Designing a minibinder for a bacterial Fido domain protein

How does a small protein hold on to a surface that asks for several kinds of chemistry at once? Our target, a bacterial Fido domain-containing protein, presents a strand whose backbone offers hydrogen bonds, flanked by loops in which greasy and charged side chains lie close together. A binder has to cover the grease while leaving the charges either water or a partner.

The target sequence is: MKETKKWIWQHPSYPGFPYDHKALDTVLSQVTRNTGILEGTISTLDKNNTTSIQVDAVTNEIMASSEIEGEILSRDSVRSSVRKKLDESFDYTNDRSTHHTDGLVDVLIDSSFNHEPLTEERIHGWHNALFPTGYSGLVKIQVATYRTEAMSIVSGQGLKEKTHYEAPPPEYLDEEMDRFFHYINTSTDNPYIKSAIAHLWFVIIHPYDDGNGRIARAITNYVLSKELGLSHKYFSISSAVIDDKRNYYNILEKTNKLLYNLAYDFTLWILWHTNMINSAIHISLENIQTVVKKAKFWDRTRDLHLNEKQIKMLNKLLDAGEGKFEGGLTNKKYRSITGTTQVTASRHIKELVDKGLIREIEGHGGRSTRYDIAWEA

The starting binder, with 68 residues, is: MRWKPGGDALARQLIESIRDFQEELEETLEEVERTGSPEAKRRALELATKIVQAKIMLIQEIERLAAQ

The predicted pose of the binder on its target:
């Protein structure tokens, strides 16, 4: 009697992941070149700037990876947890971190910096860090151990519930995960391809009660960080994935369901995944340009005497970007942000104008004079 | 789309959660009676809220199982 095969792990070639290498030549050339550009750009920056970029990228990754799973975190809490690990200048009197955000950061930092082999003990430790209370929201889950129940992707309700994918039965998990670890630890596949296969394969297995998506993305980061020798702590793949979230779920379904993948071919998944890495690098390069532009602005102030209030105001203007600070700086807004009197605010603004750090914006005559950053003297 | 454990596993997980929250609530209420701690009072309210929310989730899951 012929067994009905619905899911990718039931295919006789599983766990092989064949792909058309020629179909990937262009995207692999692009991502390799863009990685080199990013690495070269980072190497030209001083430590303060590289730390700032790294903190931003790691913060963005945690925020986006959790948002993919439907969890919206406090950016201030995440940023505090990240800075405690990466920024020696962190002021602990402003620590907004939580046990939860510290755990998320611990996983990402371990995946980025610890290049020892990936093991069952190690990913159980990551799972424990994600769920230190033993709950996923209100649901008690098994922590730091594989699931004991079947798991499926479904849509709809009641009699109209539709199964879109079924993960392997729990009794297969030990063997599935052993083969997975062997691949991660021994494969010499192209690193971008290896990261895509690792991501997909972990999603296919789905070994935990919850947290599998975040762990899959941490494994992706581990592979890229270890295999490329480049610090991938400077870009966020999950930030690119969240911008294309619908396609993320769509391509997973089309890959994992045999009806949609009759050719048993993983080219489209690898192509999409590699394009997400390209997008993440692009976002990072744009952020670096902003950081460099701000650094050049502050260099112009080296020999100028600015007080704390003026510095605070300039930071607000720079953080908003060119032409984007609420229609421009006014005396009232200066007072609101700095807590100064009208006379003091007028004097501070005049000093900033005289020093060439801000300029009047045309078109608002009369009593509504407005200013913006003078990016160049 | 959503990941769902097979059979009645989610319902069993929610039942375990409710038991844990109820047990902790009983202990916390004893502490409130003994000490009057504002922290214990806040924790008791938090646990009571979690119990209600988990029961709502459990009812929804039982309705799903009954529709099969």

Every structure and binding outcome here is computed, and none comes from an experiment.

A short binder strand pairs with the target's Ser152 and Val154, while the binder's two helices meet the target loop running from Tyr135 to Lys140. Each design makes one or two swaps in the parent, meaning the best binder so far.

We begin in the binder's strand, where Pro5 rests against the target's Met151. Up, down, or flat: where does binding go after P5F? Flat, by prediction. Phe5 keeps Met151 and reaches the target's Asp209, which also gains a hydrogen bond from the binder's Gln13. Extra contacts evidently need not bring an advantage, and the parent stays.

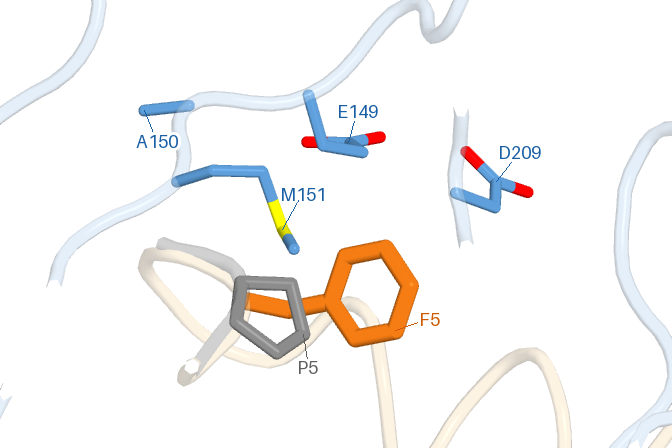
P5F beside the target's Met151 and Asp209, with the old side chain in gray, the new one in orange and target residues in blue. Throughout, dashed lines are the polar contacts of just the one model drawn; the text counts only contacts that most of the models share.

In the binder's second helix, Gln53 only grazes the target's Leu138. Does Q53I give better affinity than the parent has? No, predicted affinity is about equal. Ile53 does settle against Leu138, a sensible nonpolar pairing, but perhaps it covers too little new surface to matter. Gln53 remains.

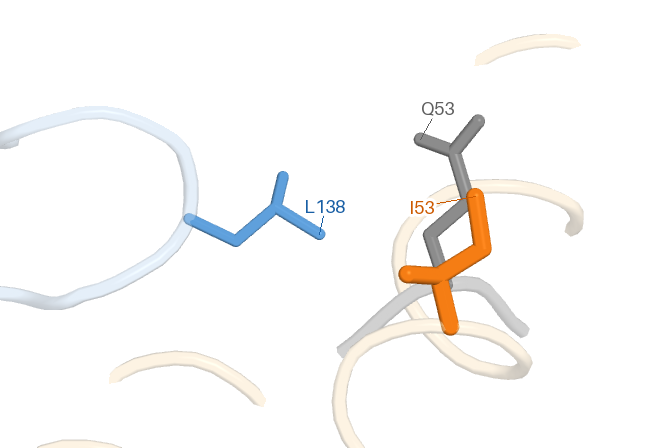
Q53I with the target's Leu138.

The binder's Arg2 looks busy. It lies against the target's Val154, pairs with it backbone to backbone, hydrogen bonds to the backbone of Gly156 and forms a salt bridge with Glu161. Gln68, at the binder's tail, has no lasting partner. Would you say R2Q with Q68E pushes affinity up or down? Neither direction, the prediction suggests. Gln2 retains only the backbone bond, Glu68 sits near the like-charged Glu161, and the binder's Trp3 picks up the target's Ala167. The arginine's side-chain contacts may be worth less than they look. Neither swap is kept.

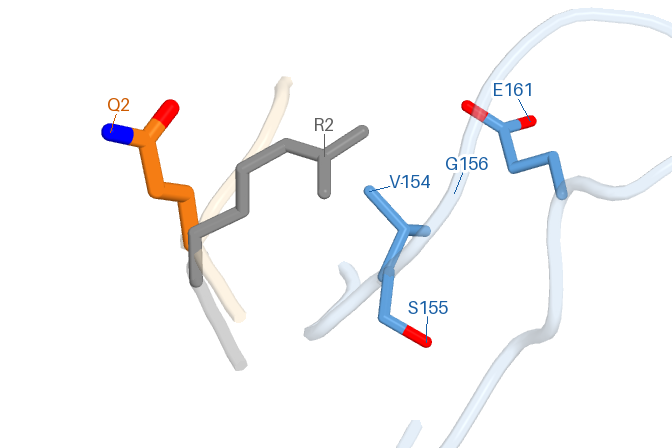
R2Q with the target's Val154, Gly156 and Glu161.

In the binder's first helix, Gln13 leans on the target's Val139. Is binding up, down, or flat after Q13Y? The computed answer is flat. Tyr13 touches the same valine, and its larger ring apparently finds nothing further of value, so the parent stands.

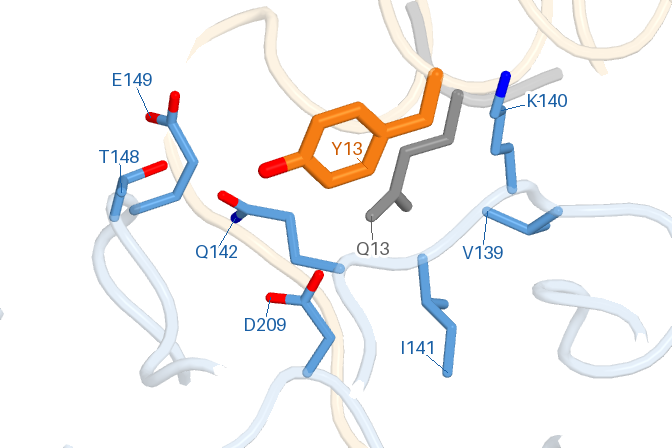
Q13Y among the target's Val139, Lys140, Glu149 and Asp209.

Further along that helix, Glu16 touches the target's Lys140, and Phe21 lies against the target's Tyr135 and Leu138. Do E16N and F21H together improve on the parent's affinity? No, predicted affinity is poorer, and the pair is dropped. Asn16 has no steady contact, His21 holds Tyr135 but loses Leu138, and the binder's Ser17 loses its hydrogen bond to the Lys140 backbone, although the binder's Gln53 now meets Leu138. A smaller, more polar ring plausibly covers leucine less well, but we cannot separate the two swaps.

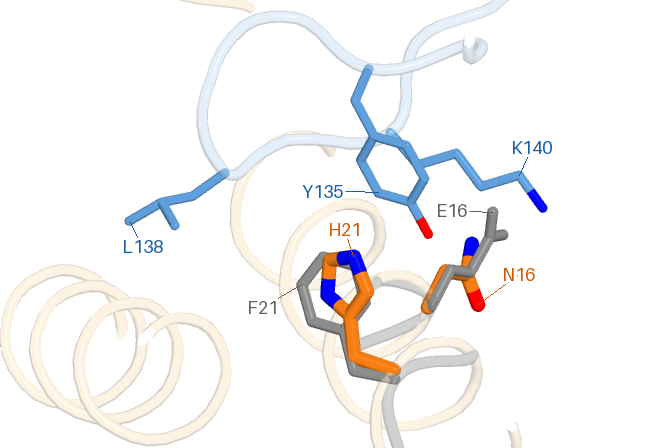
F21H and E16N with the target's Tyr135, Leu138 and Lys140.

At the binder's far end, Ala67 brushes the target's Leu159 and Gln68 holds nothing steadily. Which way do you think A67D with Q68H moves affinity? Neither way, as modelled. Asp67 still only brushes the leucine and His68 finds no partner, so this end probably contributes little. We keep the parent.

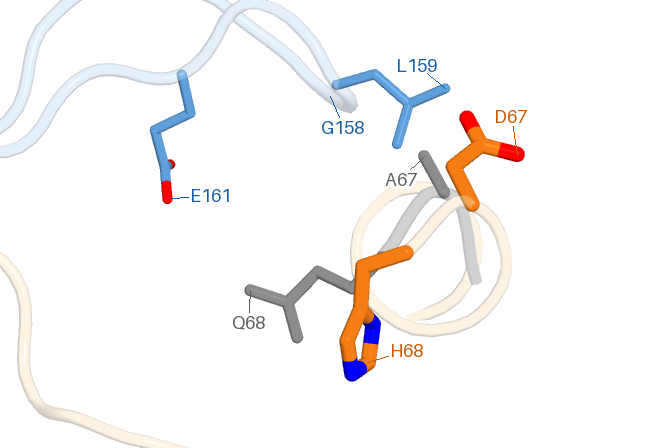
A67D and Q68H near the target's Gly158, Leu159 and Glu161.

Back in the binder's strand, Lys4 pairs with the backbone of the target's Ser152, touches Val154 and forms a salt bridge with Glu161. Ala9, in the binder's first helix, sits against the target's Glu149. Up, down, or flat after K4Q with A9T? Predicted binding is flat, and the parent stays. Gln4 loses Glu161 but keeps the rest, and Thr9 still meets Glu149. The binder's Gln13 gains a hydrogen bond to the target's Asp209, and its Glu16 a salt bridge to the target's Lys140, which may offset the loss.

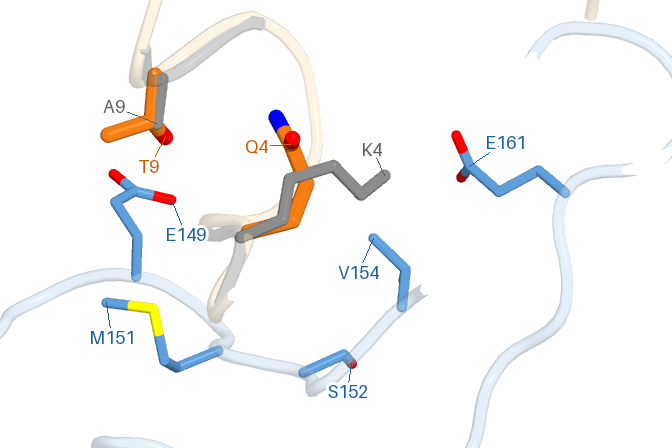
K4Q and A9T with the target's Glu149, Ser152, Val154 and Glu161.

Take the binder's Lys4 again, bridged to the target's Glu161, along with its Glu16, resting on the target's Lys140. Does K4R with E16A give better affinity than the parent has? Yes, predicted affinity is better, and this design becomes the parent. Arg4 keeps the backbone bond, the Val154 contact and the salt bridge, while Ala16 still touches Lys140. The contacts therefore do not explain the gain. Alanine favors a helix and arginine pairs well with a carboxylate, so either swap, or both, could be responsible.

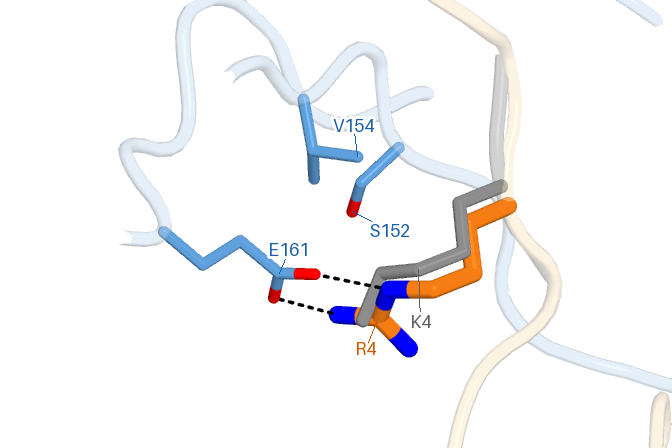
K4R with the target's Ser152, Val154 and Glu161.

In the new parent's first helix, Ala9 touches the target's Glu149, and Leu14 just reaches the target's Leu138 and Val139. What is your view: do A9E and L14R push affinity up or down? Down, and by a large predicted margin, so both are discarded. Glu9 still touches Glu149, placing negative charge near both that residue and the target's Asp209, while Arg14 merely skims Val139. Repulsion is a likely cause, especially as neutral threonine is tolerated at position 9. Losing the leucine could also disturb the binder's own packing.

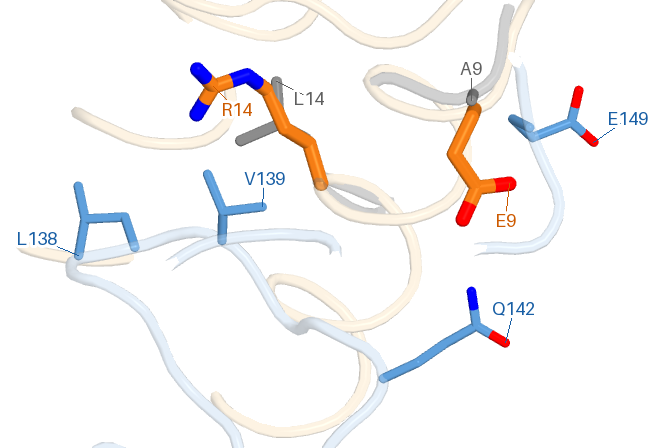
A9E and L14R with the target's Leu138, Val139 and Glu149.

Return to the binder's Gln13, against the target's Val139. Does binding go up, go down, or stay flat with Q13R? It is predicted to stay flat. Arg13 keeps Val139 and forms a salt bridge with the target's Asp209, and the binder's Ala67 closes on the target's Leu159. The cost of stripping water from the charges may cancel the reward for pairing them. Like tyrosine, arginine is not carried forward here.

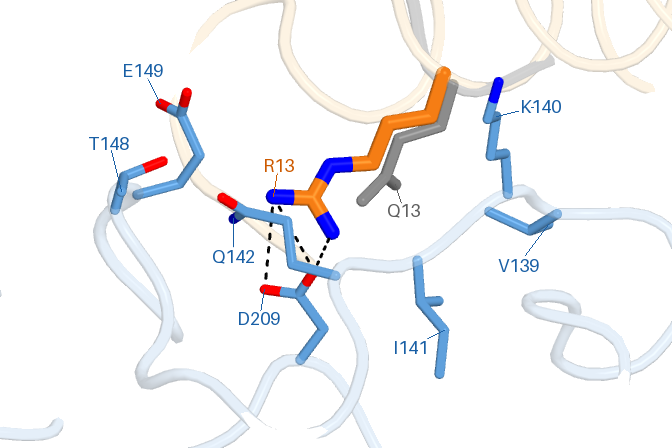
Q13R among the target's Val139, Lys140, Glu149 and Asp209.

Lys50, in the binder's second helix, lies against the target's Leu138. Does K50M beat the parent's affinity? Yes, the computed affinity is better, and the swap joins the parent. Met50 touches the same leucine, so the difference probably lies in the character of the contact. Methionine is long and flexible like lysine, but brings no charge to a greasy neighbor.

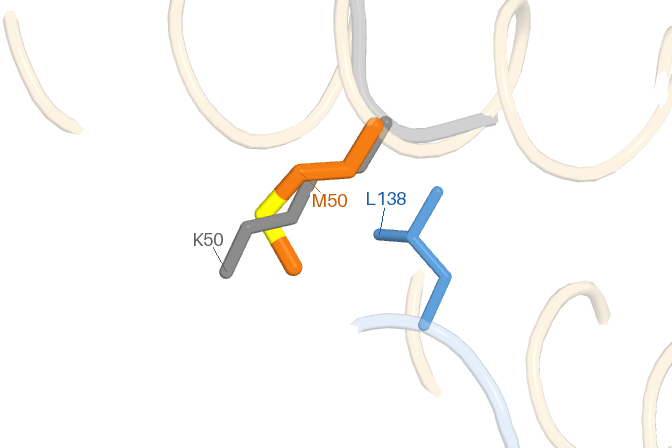
K50M with the target's Leu138.

This parent's Arg2 still engages the target's Val154, Gly156 and Glu161. Would you expect R2L to raise affinity or lower it? Neither, it seems from the prediction. Leu2 keeps just the backbone bond to Val154, and the binder's Arg4 also loses its bridge to Glu161, while its Asp20 draws against the target's Lys140. Those bridges to Glu161 appear dispensable, though the swap earns no place in the parent.

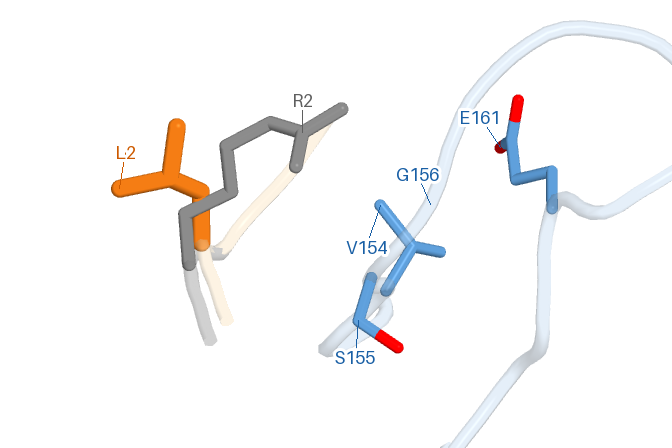
R2L with the target's Val154, Gly156 and Glu161.

Now pair the same Arg2 with Glu23, a residue of the binder's first helix that makes no regular target contact. Up, down, or flat after R2Y with E23Q? Modelled binding is flat, and neither swap stays. Tyr2 keeps the backbone bond and lies against the target's Val154 but gives up Gly156 and Glu161, and Gln23 remains unengaged. The backbone pairing may be what counts.

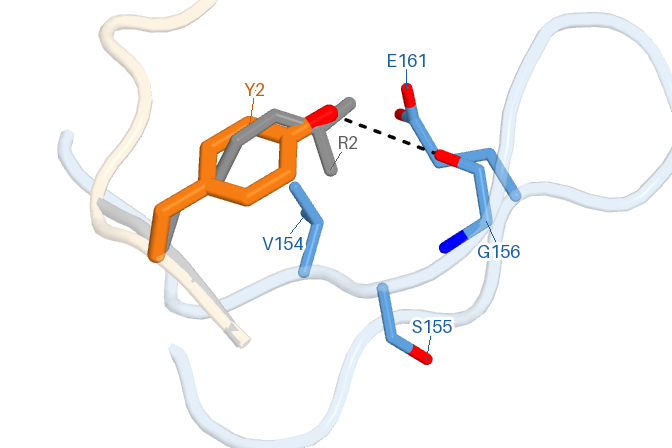
R2Y with the target's Val154, Gly156 and Glu161.

Two swaps can mask each other. Does R2Y alone, replacing the arginine that reaches the target's Gly156 and Glu161, give better affinity than the parent has? No, expected affinity is about equal, and Arg2 stays. Tyr2 again holds the target's Val154, and the binder's Arg4 loses its salt bridge. So E23Q seems to hide nothing, and position 2 probably works mainly through its backbone.

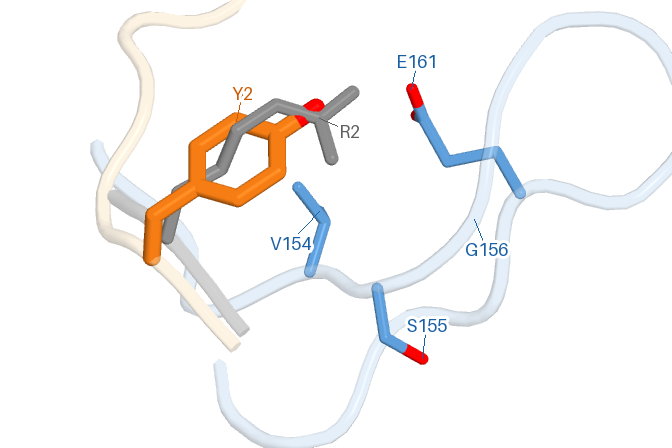
R2Y beside the target's Val154, Ser155, Gly156 and Glu161.

The best design overall carries K4R, E16A and K50M, and is predicted to bind better than the start, with a confidently modelled interface. Its sequence is: MRWRPGGDALARQLIASIRDFQEELEETLEEVERTGSPEAKRRALELATMIVQAKIMLIQEIERLAAQ

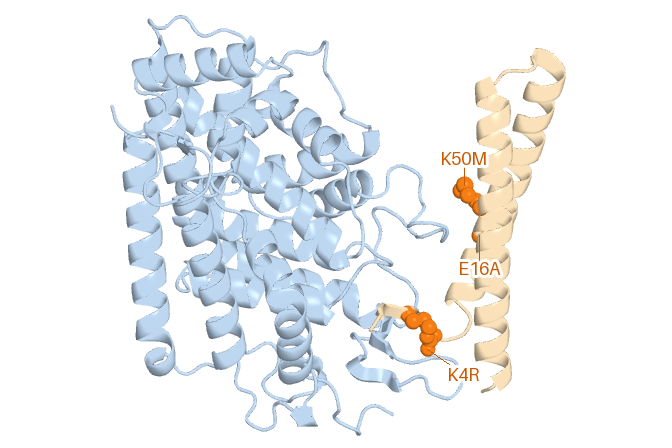
The final complex, with the target in pale blue, the binder in pale orange and the side chains from K4R, E16A and K50M as orange spheres.

What, then, does this target want? The predictions favor a binder whose residues 2, 4 and 6 pair with the backbone of the target's Val154, Ser152 and Ala150. The binder's Trp3 nestles among the target's Met151, Ile153, Tyr165 and His206, although no swap tests it. Binder position 2 accepts varied side chains, and arginine at 4 with alanine at 16 is favored as a pair.

Around the target's Leu138, the predictions favor nonpolar cover, from the binder's Met50 and probably its Phe21, with the untested Met57 alongside. The binder's Ser17 and Asp20 supply polar contacts to the same loop. The swaps tried at binder positions 5, 13 and 53 add contacts without predicted benefit. Keep binder position 9 small and uncharged beside the target's Glu149 and Asp209, and be wary of charge at 14 or a polar ring at 21, remembering that each of these warnings comes from a paired swap.